How does a small protein grip a surface that mixes exposed hydrocarbon, charged side chains and a strand's backbone? Nonpolar groups favor burial, while polar groups need partners to replace the water they lose. The target here, a Roadblock/LAMTOR2 domain-containing protein from unclassified Candidatus Bathyarchaeota, presents all three across its helices, strands and loops.

Target sequence: MSISEQIADKLRALEARIPDVEAGLVVTPEGLTIASALPPDADEERIAAMCAAAHSTAERICRELGKGEAQMSLVRGEGGYILVTSAGPSAILMIMTRPEAKLGLLFLEMRRLAKEIEELVGRF

Starting binder, 89 residues: MEFKILSEEEKNKVIKIMKDDLNEFFKELLEDYEVIEVALFDEEDAEDPEEAFEYFLDNINPDEFDDNSLIFVQEVKDGFIVLFGKRKQ

In silico complex, binder last:
Amino acid sequence: MSISEQIADKLRALEARIPDVEAGLVVTPEGLTIASALPPDADEERIAAMCAAAHSTAERICRELGKGEAQMSLVRGEGGYILVTSAGPSAILMIMTRPEAKLGLLFLEMRRLAKEIEELVGRF
Amino acid sequence: MEFKILSEEEKNKVIKIMKDDLNEFFKELLEDYEVIEVALFDEEDAEDPEEAFEYFLDNINPDEFDDNSLIFVQEVKDGFIVLFGKRKQ
Repeated sequence: MSISEQIADKLRALEARIPDVEAGLVVTPEGLTIASALPPDADEERIAAMCAAAHSTAERICRELGKGEAQMSLVRGEGGYILVTSAGPSAILMIMTRPEAKLGLLFLEMRRLAKEIEELVGRF
Repeated sequence: MEFKILSEEEKNKVIKIMKDDLNEFFKELLEDYEVIEVALFDEEDAEDPEEAFEYFLDNINPDEFDDNSLIFVQEVKDGFIVLFGKRKQ
């Protein structure tokens, strides 16, 4: 099973464990999809570019304010949450959830998943 | 240790970064939302993002937070950057 397929399986497993998680995506810093578990009619390429841009913007804000490297980012809007974090130097993890999702559980699961993805991508 | 409300100058620098033409995600988001407040939480050894998020909500006046509010929380090594916005009329 490819690394991409293993990551996609992890994304789908998260969505099954936490039904409020609606979508998951792992991309390169350049915005190319490594793995995804998106709804059937989602525009994967657009979402991947948005994920990389969101992370890049977070890095720029951190630099402007003198706060070093960006870690977990959370955006809460009317439709729910978007969480973005680095999963090692070569990958960015994004998940999207309904508004009802529990933040404590999301943060814990995001950190665990990002570490697992980093280990898969950064082997050797 | 405590949070700091950014000055209008500092807030405007953050908004300019978020509205950069190359950053479609935040640029599109800010078409619908007005940034009200940006704050820094300069907490050493921040251990739990949920606790930091709850602390943020307690300190930005939860009476103004509702389903139409935007919150952007950026974790950093020594704390959090928090942005609070309201949907434009």

All structures and outcomes here come from computation, with nothing measured at the bench. Each mutant is compared with the parent, the best design so far. Target residues are always marked as such; all others are the binder's.

## Mutant 1

Problem: Helix residue F53 packs against target L103. What does adding a hydroxyl, F53→Y, do?

Solution: The replacement is computed to be favorable, and the parent now carries it. Y53 only grazes target R76, while N23 settles against target T57. These contacts do not clearly explain the gain.

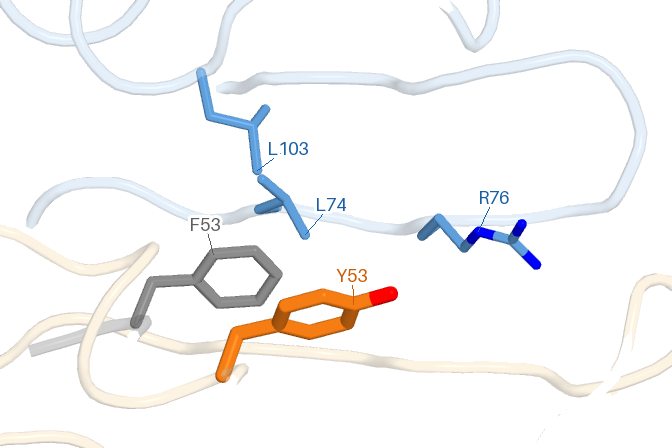
F53→Y near target L74, R76 and L103, with the old side chain gray, the new one orange and target residues blue. These views use one predicted model apiece and draw its polar contacts as dashes; the text follows the consensus of the predictions, so the two can differ.

## Mutant 2

Problem: F25 rests on target M50, A54, V75 and I82, and E50 hydrogen-bonds to target G104's backbone. N61 has no steady partner, and L70 brushes target V75 and R76. How does F25→D/E50→K/N61→A/L70→I fare?

Solution: The set is computed to be very unfavorable, with no reliable bound structure. Putting a charge on a nonpolar patch may contribute, but no replacement is isolated.

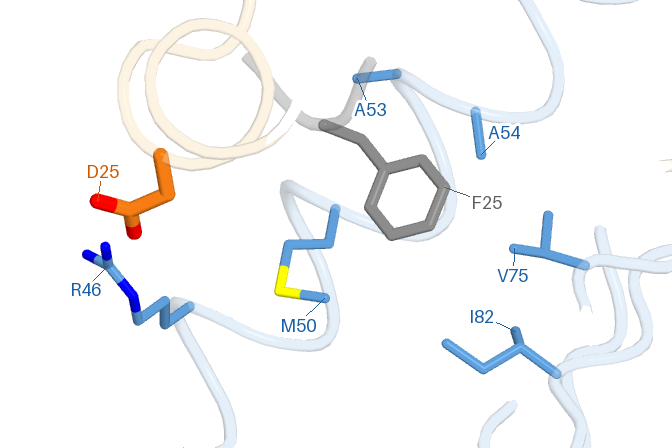
F25→D, overlaid on the parent's pose, near target M50, A54, V75 and I82.

## Mutant 3

Problem: E50 bonds to target G104, N68 skims target E78, and strand residues F72 and V76 contact target V75 and K67, respectively. What follows from E50→V/N68→H/F72→V/V76→W?

Solution: A strongly unfavorable change is computed, and the binder's placement becomes uncertain. Tryptophan may crowd the strand's end, or valine may cover too little at 72.

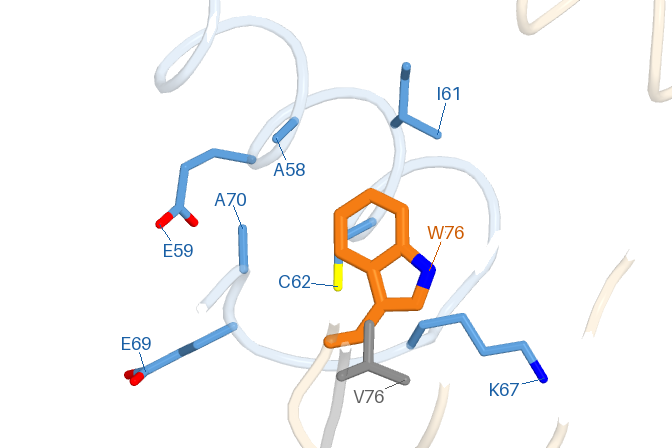
V76→W near target C62, K67 and A70.

## Mutant 4

Problem: Besides E50's bond to target G104, there are light touches from D67 (target R76, E78), N68 (target E78) and K77 (target K67, Q71). Does E50→I/D67→P/N68→D/K77→A matter?

Solution: It is computed to be neutral, so the parent stays. I50 grazes target L103 and G104, and D68 sits near the like-charged target E78. E50's hydrogen bond appears dispensable.

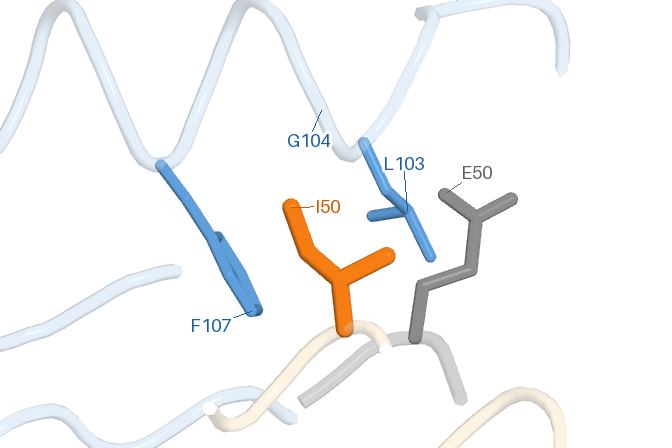
E50→I near target L103, G104 and F107.

## Mutant 5

Problem: F25 covers the patch around target M50, P49 meets target F107, and R87 brushes target E78. Q74 packs on target C62 and hydrogen-bonds to target S73 and the backbone of target Q71 and M72. What about F25→D/P49→L/Q74→H/R87→K?

Solution: Computed to be highly unfavorable, this mutant finds no dependable pose. Disturbing both the helical patch and the strand contacts may be too much.

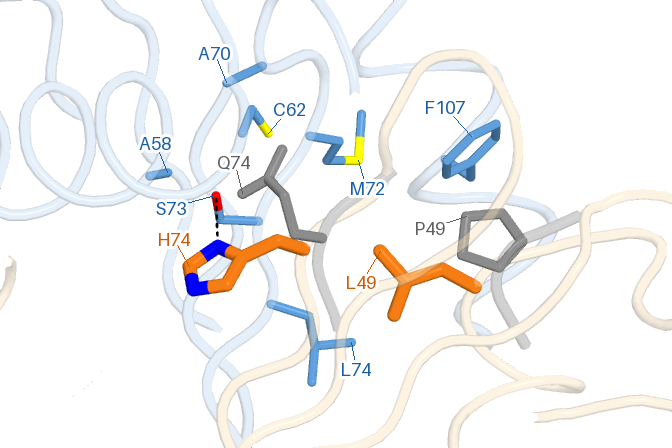
Q74→H and P49→L near target C62, M72, S73 and F107.

## Mutant 6

Problem: E47 has no steady contact, E50 bonds to target G104, F72 leans on target V75, and Q74 bonds along the target strand. Where does E47→P/E50→L/F72→L/Q74→H lead?

Solution: The result is computed to be very unfavorable, leaving the docking unresolved. Histidine may not reproduce glutamine's bonds, though the other replacements could also be responsible.

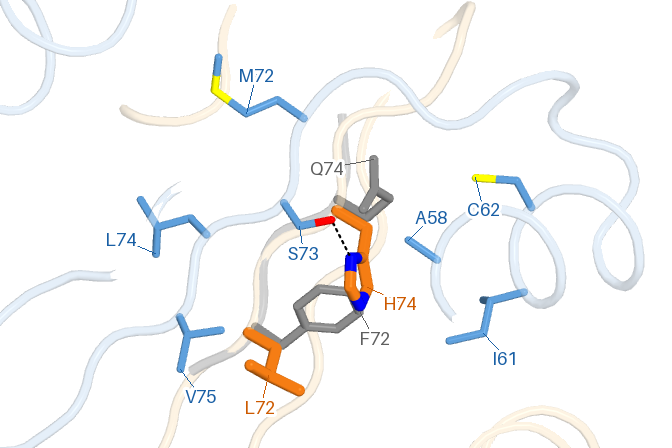
Q74→H and F72→L near target C62, S73 and V75.

## Mutant 7

Problem: L6 contacts target L65, Q74 bonds to target S73, and R87 grazes target E78. E75 pairs backbones with target Q71 and M72 and forms a salt bridge with target R111. What does L6→F/Q74→T/E75→Y/R87→N bring?

Solution: The change is computed to be sharply unfavorable, and no trustworthy complex emerges. Tyrosine cannot keep the salt bridge, and threonine may fall short of glutamine's partners.

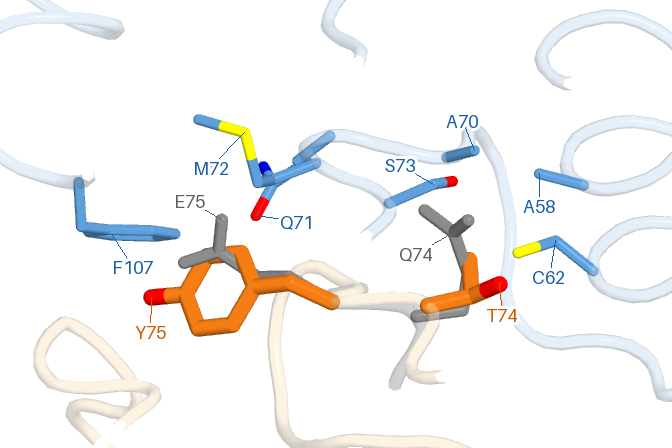
E75→Y and Q74→T near target Q71, M72 and S73.

## Mutant 8

Problem: Strand residue L70 only skims target V75 and R76. What happens with its isomer, L70→I?

Solution: This lone replacement is computed to be strongly unfavorable. I70 packs against target V75, and F26 loses its contact there. Branching nearer the backbone may disturb neighboring packing, although the contacts hardly explain so large a loss.

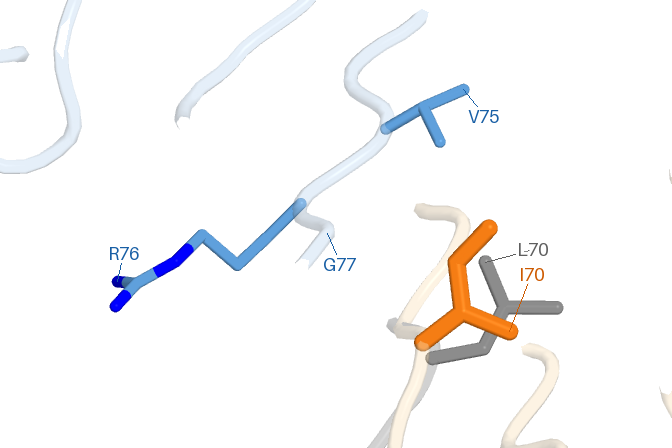
L70→I near target V75, R76 and G77.

## Mutant 9

Problem: Helix residue F25 lies on target M50, A54, V75 and I82. What does F25→D do alone?

Solution: Its effect is computed to be very unfavorable, with no convincing pose. In this parent's arrangement, aspartate would probably trade aromatic packing for a poorly solvated charge.

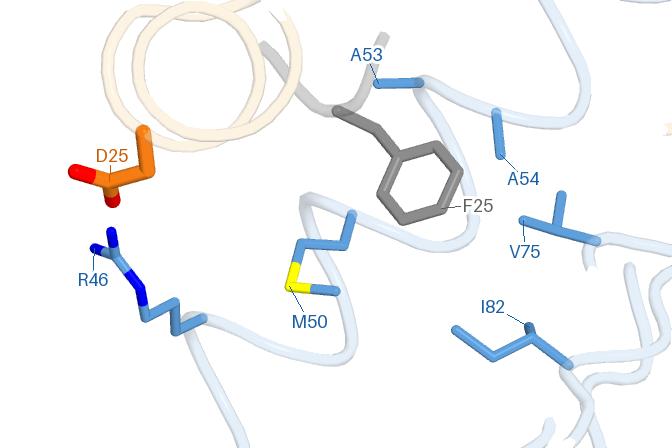
F25→D, superimposed on the parent's pose, near target M50, A54, V75 and I82.

## Mutant 10

Problem: Q74 packs on target C62 and S73 and hydrogen-bonds along the target strand. How does Q74→F fare alone?

Solution: A heavily unfavorable change is computed, without a settled binding mode. Phenylalanine gives up the side-chain hydrogen bonds, and this parent apparently cannot compensate.

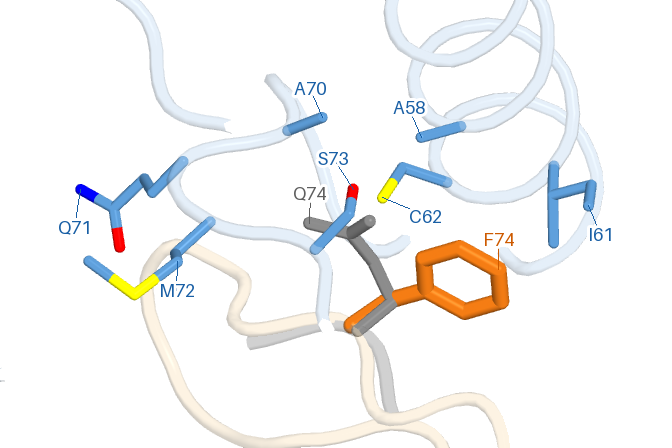
Q74→F near target A58, I61, C62 and S73.

## Mutant 11

Problem: L70 grazes target V75 and F72 packs on it. V73 pairs backbones with target L74, as E75 does with target Q71 and M72. What comes of L70→F/F72→Y/V73→P/E75→H?

Solution: The combination is computed to be very unfavorable and cannot be placed confidently. Proline lacks the amide hydrogen used in strand pairing, making it a plausible but unproven cause.

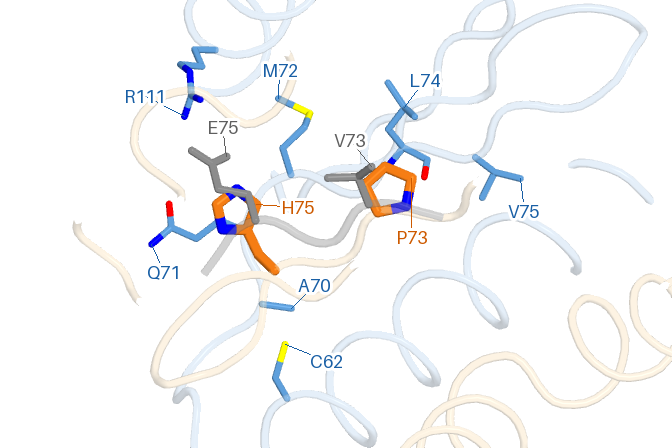
E75→H and V73→P, overlaid on the parent's pose, near target Q71, M72, L74 and R111.

## Mutant 12

Problem: D20 forms a salt bridge with target R60, while E50, F72 and Q74 contact target G104, V75 and S73, respectively. How does D20→N/E50→D/F72→L/Q74→H compare?

Solution: It is computed to be far less favorable, with no reliable pose. It shares F72→L/Q74→H with mutant 6, which casts suspicion on that pair.

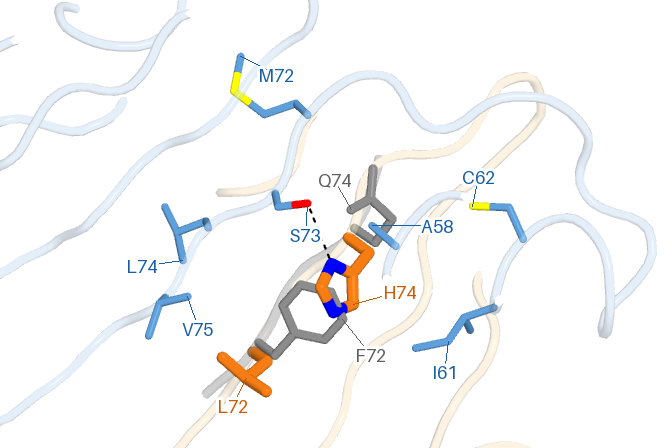
Q74→H and F72→L beside target C62, S73 and V75.

## Mutant 13

Problem: Loop residue D21 has no steady partner, F25 covers the patch around target M50, and L40 and V76 both pack on target K67. What is the effect of D21→S/F25→D/L40→A/V76→G?

Solution: The set is computed to be favorable and becomes the parent. D25 forms a salt bridge with target R46, S21 hydrogen-bonds to target R60, and A40 and G76 make only glancing contacts. L22 and N23 gain packing while K13, M18 and D20 lose some. Since F25→D alone is costly, its companions probably allow a shift that gives the charge a partner.

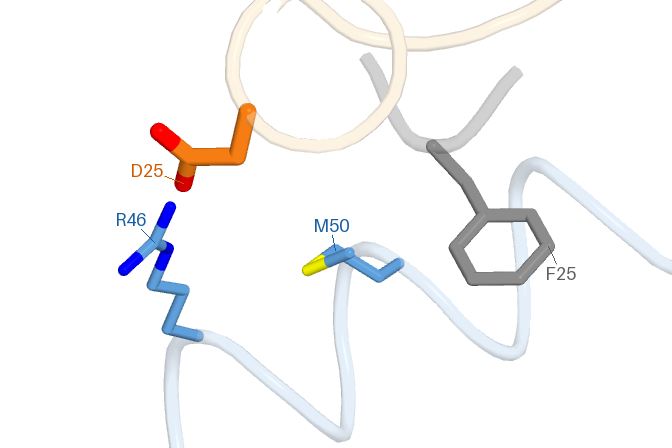
F25→D near target R46 and M50, with the old binder overlaid on the new pose.

## Mutant 14

Problem: L22 contacts target T57, and D67 brushes target E78. I71 pairs backbones with target R76, as K77 now does with target K67 and E69. What does L22→F/D67→S/I71→T/K77→Y do?

Solution: The outcome is computed to be unfavorable. The backbone bonds survive and F22 still meets target T57, but S21 and N23 lose packing. The larger ring may displace its loop.

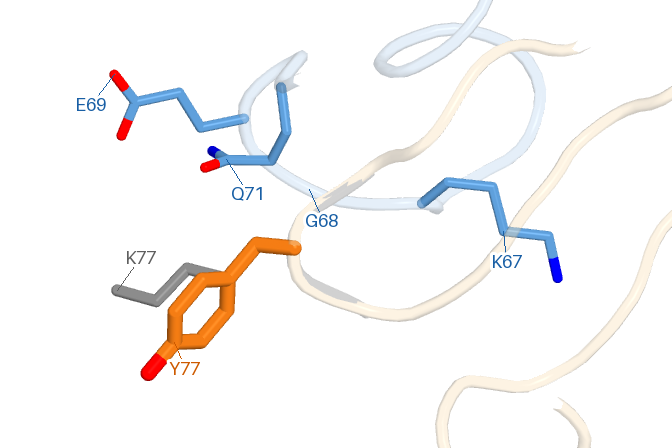
K77→Y near target K67, G68 and E69.

## Mutant 15

Problem: K13 grazes target E64, L29 packs on target M50, and V73 and D78 pair backbones with target L74 and K67, respectively. What follows from K13→R/L29→K/V73→L/D78→S?

Solution: Little change is computed, and the parent is kept. Both pairings persist. R13 gains a salt bridge with target E64, but K29 approaches the positive target R46, so the effects may cancel.

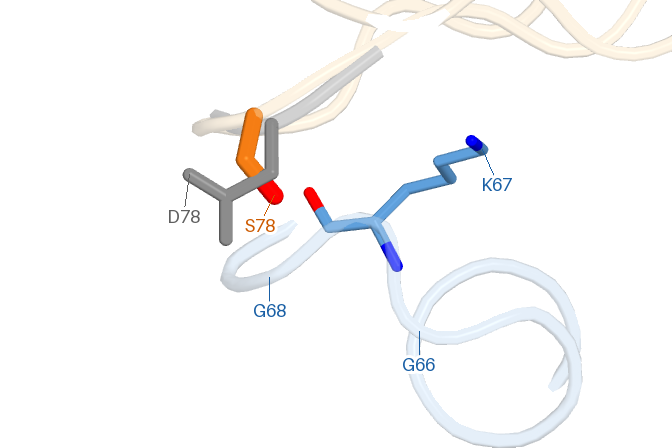
D78→S near target G66, K67 and G68.

## Mutant 16

Problem: L22 touches target T57, P49 packs on target M72 and F107, and E50 contacts target L103, G104 and F107. Q74 packs on target A58 and C62 and hydrogen-bonds to target M72 and S73. How does L22→E/P49→I/E50→L/Q74→F fare?

Solution: These replacements are computed to be favorable, and all are carried forward. I49 spans target M72, S73, L74 and F107, L50 meets target L103, and F74 rests on target A58 and I61. E22 has no steady contact. Broader nonpolar packing may now repay the lost hydrogen bonds, as it apparently cannot in mutant 10.

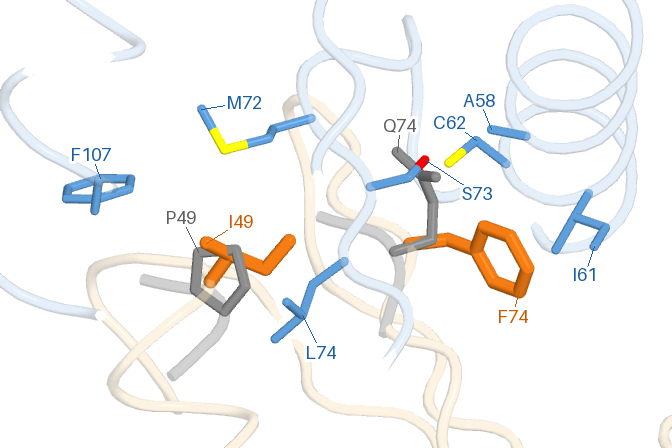
Q74→F and P49→I near target A58, I61, M72 and F107.

## Mutant 17

Problem: K13 now forms a salt bridge with target E64, G79 and F80 skim target K67, and I81 packs on target I61, L65 and K67. What about K13→M/G79→E/F80→L/I81→L?

Solution: The mutant is computed to be strongly unfavorable. E79 gains a salt bridge with target K67, but D42 loses its own, M13 cannot form one, and L81 keeps only target L65. The losses likely outweigh the new charge pair.

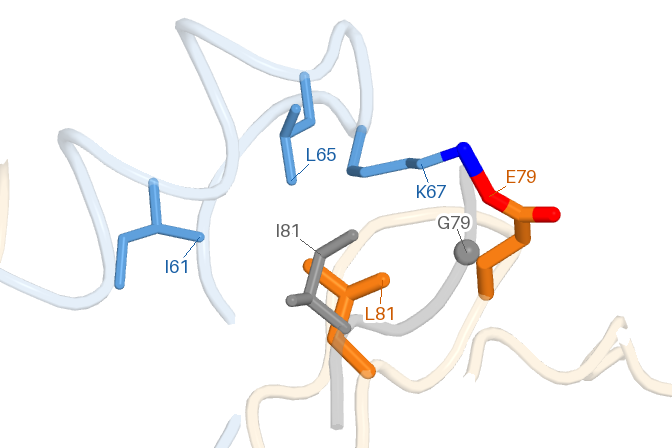
I81→L and G79→E near target I61, L65 and K67.

## Mutant 18

Problem: N23 contacts target A53, F26 target A54 and T57, and I81 target I61, L65 and K67. E75 pairs with target Q71 and M72. What does N23→A/F26→L/E75→D/I81→R bring?

Solution: A very unfavorable change is computed, with no dependable complex. Arginine may suit neither the nonpolar surface nor the nearby target lysine, though the other side chains also shrink.

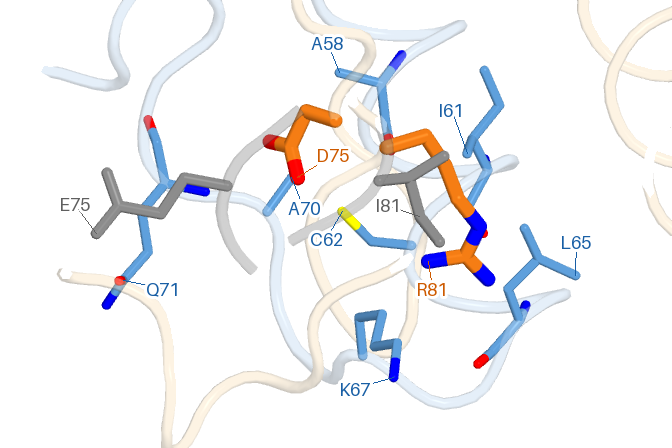
E75→D and I81→R, overlaid on the parent's pose, near target I61, L65, K67 and Q71.

## Mutant 19

Problem: Strand residue Y33 only brushes target E78. Does Y33→D matter?

Solution: It is computed to be unfavorable. D33 has no steady contact, R87 loses its salt bridge and N68 its packing with target E78, and Y53 leaves target Y81. The ring may support its neighbors, or the new charge may repel target E78.

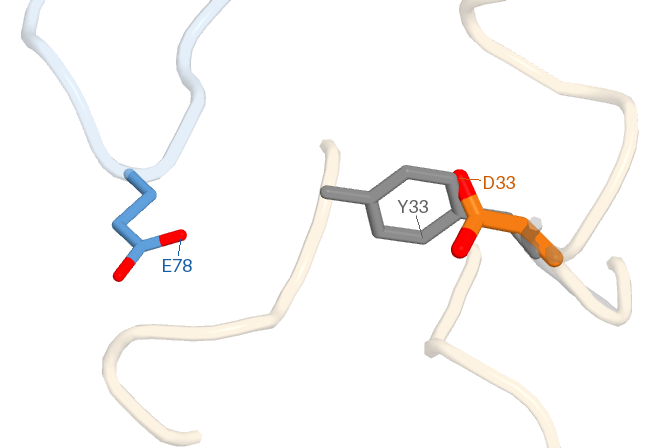
Y33→D near target E78.

## What the predictions favor

The best design is mutant 16, computed to be far more favorable than the start, with a confidently predicted interface. It combines D21→S/L22→E/F25→D/L40→A/P49→I/E50→L/F53→Y/Q74→F/V76→G.

Final binder: MEFKILSEEEKNKVIKIMKDSENEDFKELLEDYEVIEVAAFDEEDAEDILEAYEYFLDNINPDEFDDNSLIFVFEGKDGFIVLFGKRKQ

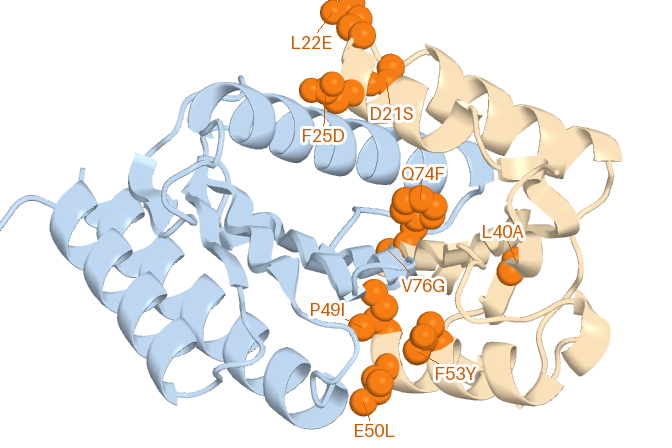
The final complex, with the target pale blue, the binder pale orange and side chains that differ from the start as orange spheres.

The predictions favor backbone pairing from binder positions 71, 73, 75, 77 and 78 along the target's strand and adjoining loop. They favor nonpolar side chains against the target's helices, from V14, I17, F26, F74 and I81, with F72 on target V75. I49, L50 and Y53 cover the surface around target L74, L103 and F107. Charges do best with partners: K13, D25, D42 and R87 pair with target E64, R46, K67 and E78, respectively.

The predictions argue against isoleucine at 70 and aspartate at 33 and, less conclusively, against proline in the paired strand or charge at 81. D25 and F74 are favored only alongside other replacements; each is computed to be very costly when introduced alone into an earlier parent.